# Designing an antibody Fv against a Sphingomonas DUF6527 protein

The target is a DUF6527 family protein from Sphingomonas, possibly a single domain of it.

Target sequence: MPEGVVTMGYLLVVNARASVPAVLVENLDDAPAGAFEFYTMGRGERTIGGIILKCPCGCGTATAMPFRRASDEDAWPVWSWDGNEQTPTATPSLLIYQLNEAGQIVGEHWHGFLTAGEWRSC

Starting Fv: VH: QVQLVQSGAEVKKPGSSVKVSCKASGYTFKTGLLHWVRQAPGQGLEWMGWIIIHYGFAQYNEKFKGRVTITADKSTSTAYMELSSLRSEDTAVYYCARDGDERFYWGQGTTVTVSS VL: DIQMTQSPSSLSASVGDRVTITCKASQNIDTWLAWYQQKPGKAPKSLISSASTLNSGVPSRFSGSGSGTDFTLTISSLQPEDFATYFCQQYYYERLTFGQGTKVEIK

This is the structural model for those sequences.
Amino acid sequence: MPEGVVTMGYLLVVNARASVPAVLVENLDDAPAGAFEFYTMGRGERTIGGIILKCPCGCGTATAMPFRRASDEDAWPVWSWDGNEQTPTATPSLLIYQLNEAGQIVGEHWHGFLTAGEWRSC
Amino acid sequence: QVQLVQSGAEVKKPGSSVKVSCKASGYTFKTGLLHWVRQAPGQGLEWMGWIIIHYGFAQYNEKFKGRVTITADKSTSTAYMELSSLRSEDTAVYYCARDGDERFYWGQGTTVTVSS
Amino acid sequence: DIQMTQSPSSLSASVGDRVTITCKASQNIDTWLAWYQQKPGKAPKSLISSASTLNSGVPSRFSGSGSGTDFTLTISSLQPEDFATYFCQQYYYERLTFGQGTKVEIK
């Protein structure tokens, strides 16, 4: 029998990262999972339009969460942000889909909430 | 100074695609929005979408129903707008534009003519 | 979408006239409104930013006013080079929308 088994069933389940820090950075290119940067708009690009973030799963892929839209008819989703720049909270949840090479959704990649500066898996 | 320089005029047949480029220079902000806007002859301006060049994230006007694709090459600070399944009503001048320190800056425009 | 309604659609005026063009937004856009001049075959030229800020290099006969939903562009004394189409643009949201334009023609 193998000894030193660290894979008792619940350890594999528990090892899912339930919380990843949402760290504000100046550049995402080499940033860790859950890091984010605001993107700007408006005169002098001084108004926060939303965030760009590194997927909390650690895959290195970046995505965006817009905070503004002109009407409910806009095709892209938006989030309600609490205005906290260092420890942001945004609602509703963020769902990142898994895509195949043809760009078709084949499943969920990561799903969770941005709450008080943490990405919390759901 | 901020400059946006676009690719040259195009003549296209219905059903084909066109890809217009916009090279940005004089900017210090990497996370600002670069917009694509078109103007059909005798018509007003119509917003097509935006991109953040450095990260390649884009949002689109749903009116184009997936016919528009906006991409970027961050190493050259160049944005691209590709419009597929061209129709005669897509004949227009296509502009790139972005908000700068003082004002919105516009490219010189790219005339796309769609004719059989 | 934020609808931008301009009036009038066209006007005829003489050199020296005072010209007033209005723009109404369907929603409050605070002061996030720009005015442009456009001549045939040319890209739009920025005149006014933030509803009332005169852009550098723009003659002082141009002025803008308003906030919220109602905005005005004024040319205090029309010059020969001012015969063009003028339009407003909101940039309160990421999705830009534009007024339909006002053509200012020589009387």
């Amino acid at each position: 029998m193998p000894e030193g088994v660290v894979t008792m069933g619940y350890l594999l389940v528990v090892n899912a990262r339930a919380s990843v820090p949402a760290v504000l950075v100046e550049n995402l290119d080499d940033a860790p999972a859950g890091a984010f940067e605001f993107y700007t708009m408006g005169r002098g690009e001084r108004t926060i339009g939303g965030i760009i973030l590194k997927c909390p799963c650690g895959c290195g892929t970046a995505t965006a969460m817009p905070f503004r839209r002109a009407s409910d008819e806009d095709a892209w989703p938006v989030w309600s942000w609490d205005g906290n720049e260092q420890t942001p909270t945004a609602t509703p949840s963020l769902l990142i889909y898994q895509l195949n090479e043809a760009g078709q959704i084949v499943g969920e990649h990561w799903h969770g909430f941005l709450t008080a500066g943490e990405w919390r898996s759901c | 100074q901020v400059q946006l320089v676009q690719s040259g005029a195009e003549v296209k047949k219905p059903g084909s695609s066109v890809k217009v480029s916009c090279k940005a220079s004089g900017y210090t902000f990497k996370t600002g929005l670069l917009h694509w806007v078109r103007q059909a002859p005798g018509q007003g301006l119509e917003w097509m979408g935006w991109i953040i060049i450095h990260y390649g994230f884009a949002q689109y006007n749903e009116k184009f129903k997936g016919r528009v694709t906006i991409t970027a090459d961050k190493s050259t600070s160049t944005a691209y707008m590709e419009l597929s399944s061209l129709r005669s009503e897509d004949t227009a001048v296509y502009y790139c534009a972005r908000d700068g320190d003082e004002r919105f800056y516009w490219g010189q425009g790219t005339t796309v003519t769609v004719s059989s | 979408d934020i609808q931008m309604t301009q009036s009038p659609s066209s006007l005829s005026a003489s050199v020296g006239d005072r010209v007033t063009i209005t723009c109404k937004a369907s929603q409050n856009i605070d002061t996030w409104l720009a005015w442009y001049q456009q001549k045939p075959g040319k890209a739009p030229k920025s005149l006014i930013s933030s509803a009332s800020t005169l852009n550098s290099g723009v003659p002082s006969r141009f002025s803008g006013s308003g906030s919220g939903t109602d905005f005005t562009l004024t040319i205090s004394s029309l010059q020969p080079e001012d015969f063009a189409t003028y339009f407003c643009q909101q940039y309160y949201y990421e999705r830009l929308t534009f007024g339909q334009g006002t053509k200012v023609e020589i009387k």

The site combines strands, which include target E37, Y39, M41, I52 and T63, with loops at E26–D29, G42–E45 and around R69. Numbering runs sequentially along each chain. All structures and binding outcomes here are computed, and none has been tested experimentally. Each design is built on, and compared with, the best so far, called the template.

## Heavy-chain F57Y + light-chain E94Q

What happens when CDR-H2 gains a hydroxyl and CDR-L3 loses a charge?

Prediction: Binding is improved, and this design becomes the template. Light-chain Q94 keeps the glutamate's contacts with target Y39 and M41 and adds a hydrogen bond to the G49 backbone. An amide can donate to a carbonyl, which a carboxylate cannot. Heavy-chain Y57 still rests on target T63 and A64 and also reaches I52. Either substitution could be responsible.

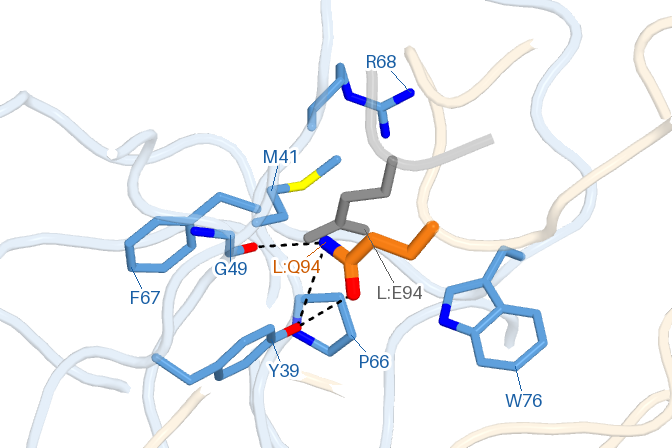
Light-chain E94Q near target Y39, M41 and G49, with the old side chain gray, the new one orange and target residues blue. Only one of the repeated predictions is pictured each time, with dashes for its possible hydrogen bonds; a bond that most other predictions lack is treated as absent in the text.

## Light-chain Q27H + Y93I

How does the Fv fare with histidine in CDR-L1 and isoleucine in CDR-L3?

Prediction: The pair is expected to boost binding and is carried into the template. Light-chain H27 packs against target D72, replacing a hydrogen bond to S71. Light-chain I93 only grazes R69, where the tyrosine lay against it. The benefit may be indirect: light-chain Y92 gains a hydrogen bond to the R69 backbone, while target R43 gains a salt bridge with heavy-chain D99 and a hydrogen bond with light-chain S49.

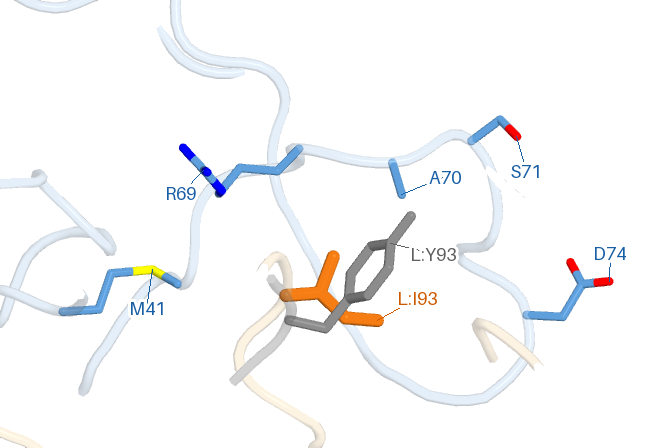
Light-chain Y93I beside target M41, R69 and A70.

## Heavy-chain Y57F + light-chain Y92K

What if CDR-H2 gets its phenylalanine back while CDR-L3 takes a lysine?

Prediction: Binding is reduced, so the template stays. Heavy-chain F57 covers target T63 and A64 just as tyrosine does. Light-chain K92 still bonds to target R69 through its own backbone, but loses the tyrosine's packing and its bond to the R69 backbone. Placing a positive charge beside arginine is the likelier cost, though the substitutions are not separated.

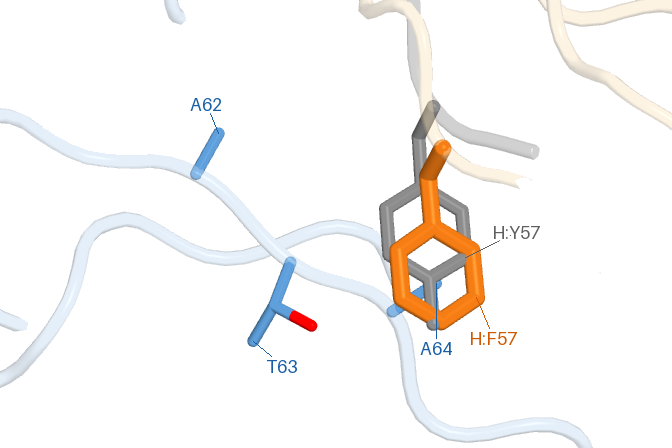
Heavy-chain Y57F beside target A62, T63 and A64.

## Heavy-chain G32K + light-chain W32Y

Does it help to put lysine in CDR-H1 and a smaller ring in CDR-L1?

Prediction: These substitutions diminish computed binding. Heavy-chain K32 makes hydrogen bonds to target T40 and the G42 backbone, which the glycine lacked. Light-chain Y32 bonds to T47 and meets E45, but gives up the tryptophan's packing on G42 and R69. New polar contacts may not repay the loss of that broad surface.

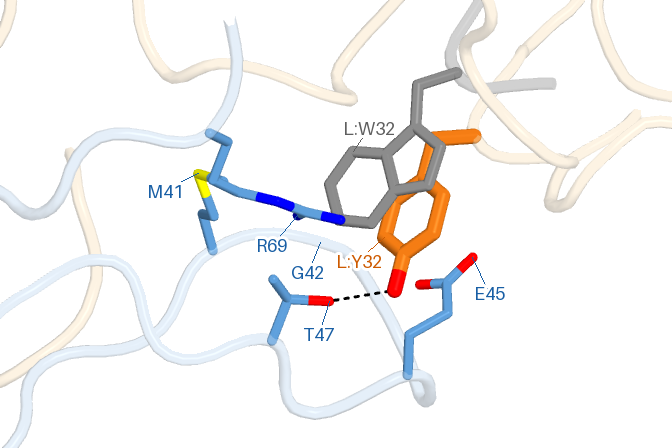
Light-chain W32Y among target G42, E45, T47 and R69.

## Heavy-chain G100Q + light-chain H27N

What do amide side chains bring to CDR-H3 and CDR-L1?

Prediction: Modelled binding weakens. Heavy-chain G100 shares a backbone hydrogen bond with target G44, whereas Q100 holds no lasting contact, and neighbouring D99 lets go of target R43. Glycine may allow a close approach that glutamine hinders. Light-chain N27 also loses the packing on target D72 and only brushes S71.

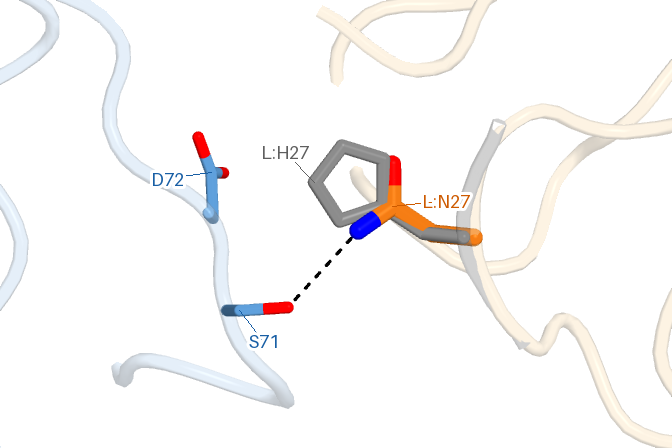
Light-chain H27N near target S71 and D72.

## Heavy-chain Y55D + Y57E

What follows from exchanging the CDR-H2 tyrosines for acids?

Prediction: Binding is greatly reduced, and no reliable complex emerges. In the template, heavy-chain Y55 packs against target L28, E37 and I52 and hydrogen-bonds to E37 and the L28 backbone, while Y57 covers T63 and A64. The acids probably sacrifice this packing and bring negative charge too near target E37.

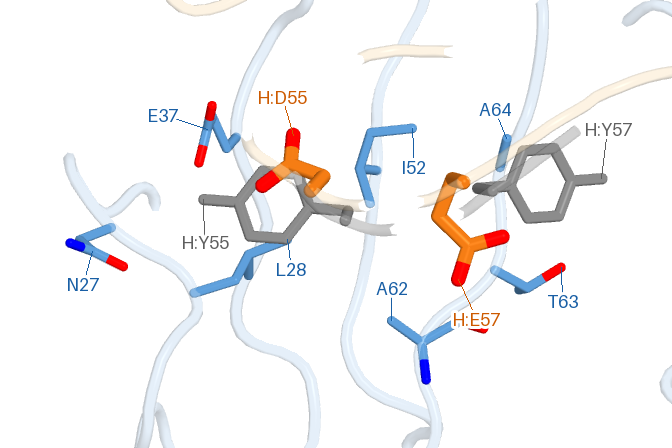
Heavy-chain Y55D + Y57E with target L28, E37, I52, T63 and A64.

## Heavy-chain T31Y + G32L

How does CDR-H1 respond to extra bulk?

Prediction: The template is expected to bind better than this design. Heavy-chain Y31 keeps contact with target Y39 and reaches E37 and I52, but loses the threonine's backbone bond to T40. L32 finds no stable partner, where glycine lightly touched T40 and E45. Heavy-chain Y55 also loses its bond to the target L28 backbone, suggesting that the bulk disturbs nearby loops.

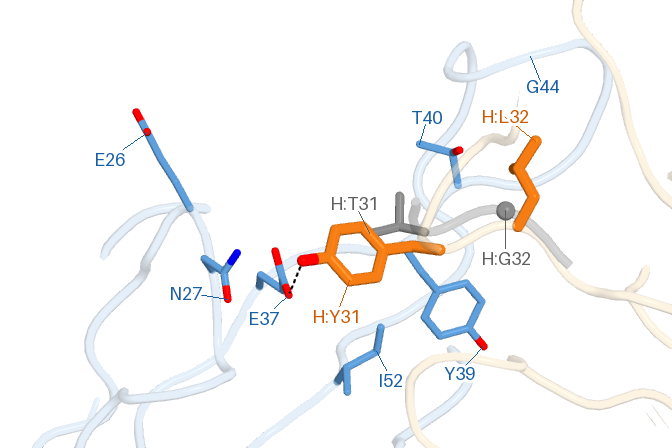
Heavy-chain T31Y + G32L near target E37, Y39, T40 and I52.

## Light-chain Y92Q + Q94V

What do glutamine and valine do at these CDR-L3 positions?

Prediction: Binding falls sharply. Light-chain Q92 packs on target R69 and A70 but lacks the hydrogen bonds of Y92. Light-chain V94, short and nonpolar, cannot reproduce the glutamine's bonds to target Y39 and G49, and only skims Y39 and P66. The loop appears to lose its polar anchoring.

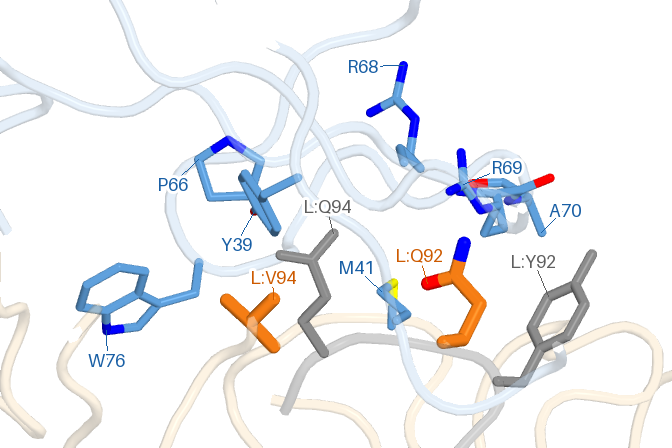
Light-chain Y92Q + Q94V with target Y39, M41, R69 and A70.

## Heavy-chain L33V + light-chain Y91R

What comes of shortening a CDR-H1 leucine and placing arginine in CDR-L3?

Prediction: Binding is heavily diminished, with no trustworthy docked structure. In the template, heavy-chain L33 lies against target Y39 and light-chain Y91 against R43. Valine may fall short of Y39, and arginine may repel R43, but neither explanation is tested alone.

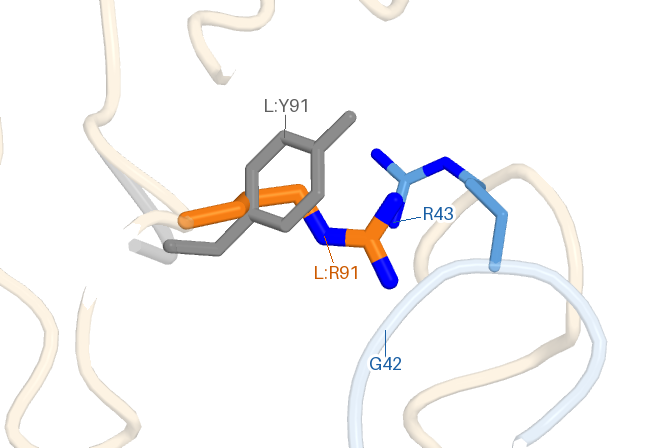
Light-chain Y91R, laid onto the template's pose, beside target G42 and R43.

## Heavy-chain H54V + light-chain Y91E

And if that CDR-L3 position takes an acid, alongside valine in CDR-H2?

Prediction: This design is expected to bind less well. Light-chain E91 replaces ring packing with a salt bridge to target R43, yet heavy-chain G100 and E102 lose their backbone bonds to that loop. Heavy-chain V54 cannot make the histidine's hydrogen bond to target D29. The new charge pair seems insufficient to offset these losses.

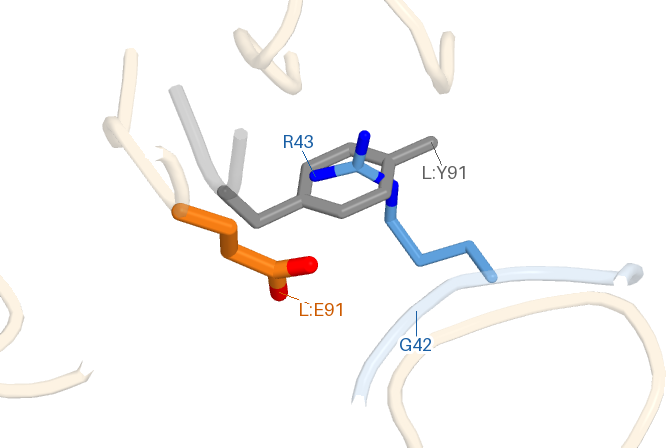
Light-chain Y91E beside target G42 and R43.

## Heavy-chain R103Q + light-chain S50R

What happens when CDR-H3 gives up an arginine and CDR-L2 acquires one?

Prediction: A large drop in binding results. Heavy-chain 103 barely meets target R43 with either side chain, and light-chain R50 loses the serine's faint contact with it. Nearby, heavy-chain E102 loses its bond to R43 and light-chain W32 leaves G42. Crowding or repulsion around R43 is plausible, but the contacts do not account for so large an effect.

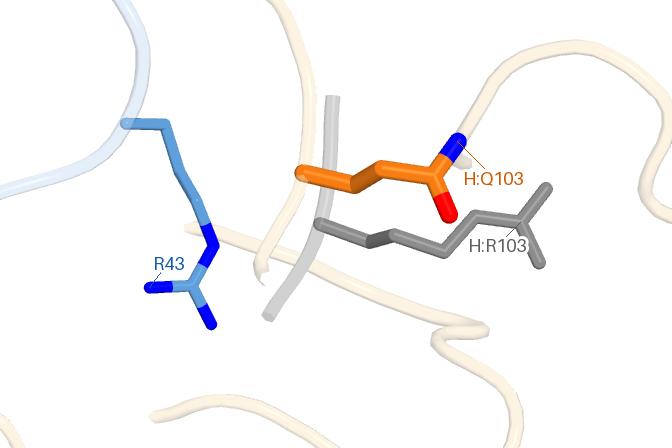
Heavy-chain R103Q near target R43.

## Heavy-chain F29Y + D101A

What is the effect of adding a hydroxyl in CDR-H1 and removing an acid from CDR-H3?

Prediction: Binding is essentially unchanged, and the template is retained. Heavy-chain Y29 packs on target R46 instead of G44 and E45. Heavy-chain A101 makes a backbone bond with G44, which the aspartate only grazed. Heavy-chain D99 loses its packing and backbone bond at target R43 but gains a salt bridge to R46, so gains and losses may cancel.

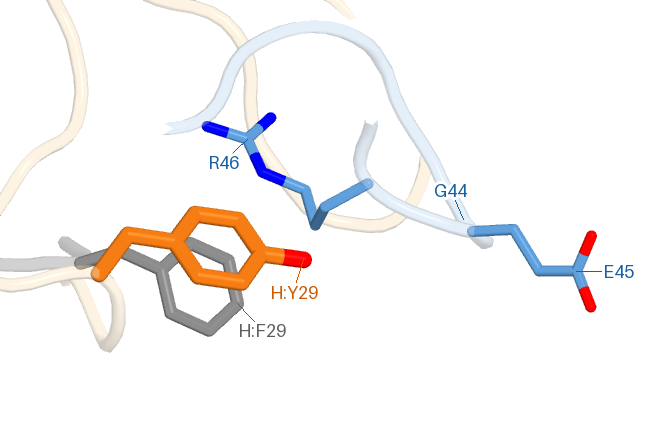
Heavy-chain F29Y beside target G44, E45 and R46.

## Heavy-chain Y55L + D99W

How do hydrophobic replacements in CDR-H2 and CDR-H3 perform?

Prediction: The pair severely diminishes binding, leaving the complex unresolved. Leucine at heavy-chain 55 stays hydrophobic but cannot supply the tyrosine's hydrogen bonds to target L28 and E37. Tryptophan at 99 removes the charge that pairs with target R43 and adds considerable bulk. Either loss could be decisive.

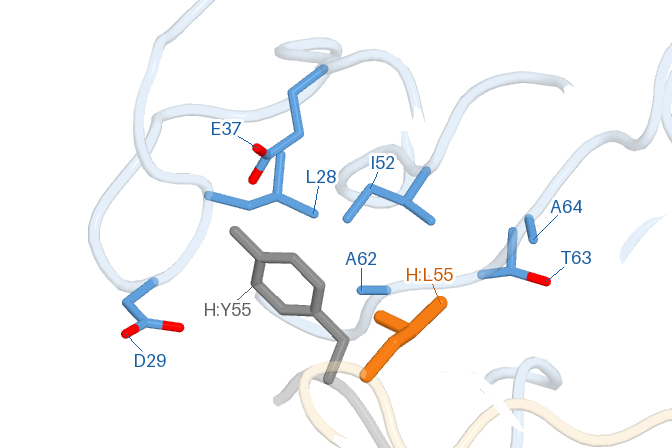
Heavy-chain Y55L among target L28, E37 and I52.

## Heavy-chain T31L + Y55M

What about leucine in CDR-H1 with flexible methionine in CDR-H2?

Prediction: Computed binding is far weaker, and no dependable pose is found. Methionine lacks the ring and hydroxyl that heavy-chain Y55 presents to target L28, E37 and I52. Leucine may disturb the fit of heavy-chain T31 against target Y39 and T40. Every design replacing Y55 fares very poorly, though each carries a second substitution.

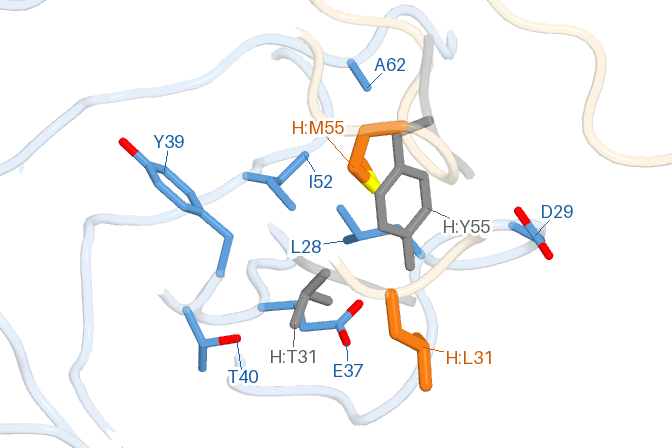
Heavy-chain T31L + Y55M, laid onto the template's pose, near target L28, E37, Y39 and T40.

## What this target wants from a binder

The best design carries heavy-chain F57Y with light-chain Q27H + Y93I + E94Q. It has a confidently modelled interface and is predicted to bind far better than the starting Fv.

Final Fv: VH: QVQLVQSGAEVKKPGSSVKVSCKASGYTFKTGLLHWVRQAPGQGLEWMGWIIIHYGYAQYNEKFKGRVTITADKSTSTAYMELSSLRSEDTAVYYCARDGDERFYWGQGTTVTVSS VL: DIQMTQSPSSLSASVGDRVTITCKASHNIDTWLAWYQQKPGKAPKSLISSASTLNSGVPSRFSGSGSGTDFTLTISSLQPEDFATYFCQQYYIQRLTFGQGTKVEIK

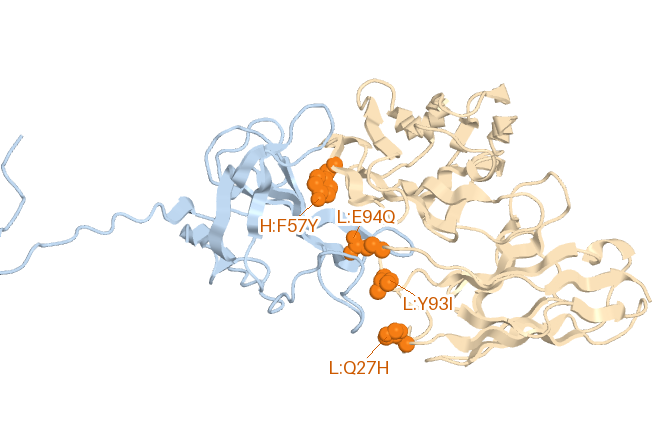
The final complex, with the target pale blue, the Fv pale orange and side chains that differ from the start as orange spheres.

Because substitutions come in pairs, preferences at single positions are inferences. Over the target's strands, the predictions favor tyrosine at heavy-chain 55, a ring at 57, compact residues at 31 and 32, and leucine at 33. Light-chain 94 suits a neutral amide that reaches target Y39 and G49, and heavy-chain 54 a hydrogen-bond donor for target D29.

Around target G42–G44 and R69, they favor an acid at heavy-chain 99, glycine at 100, and aromatic rings at light-chain W32, Y91 and Y92. Heavy-chain 29 and 101 appear more tolerant.

The predictions discourage acids at heavy-chain 55 and 57, added bulk at heavy-chain 31 and 32, positive charge near target R43 or R69, and replacing hydrogen-bonding side chains with purely hydrophobic ones at heavy-chain 54 and 55 or light-chain 94.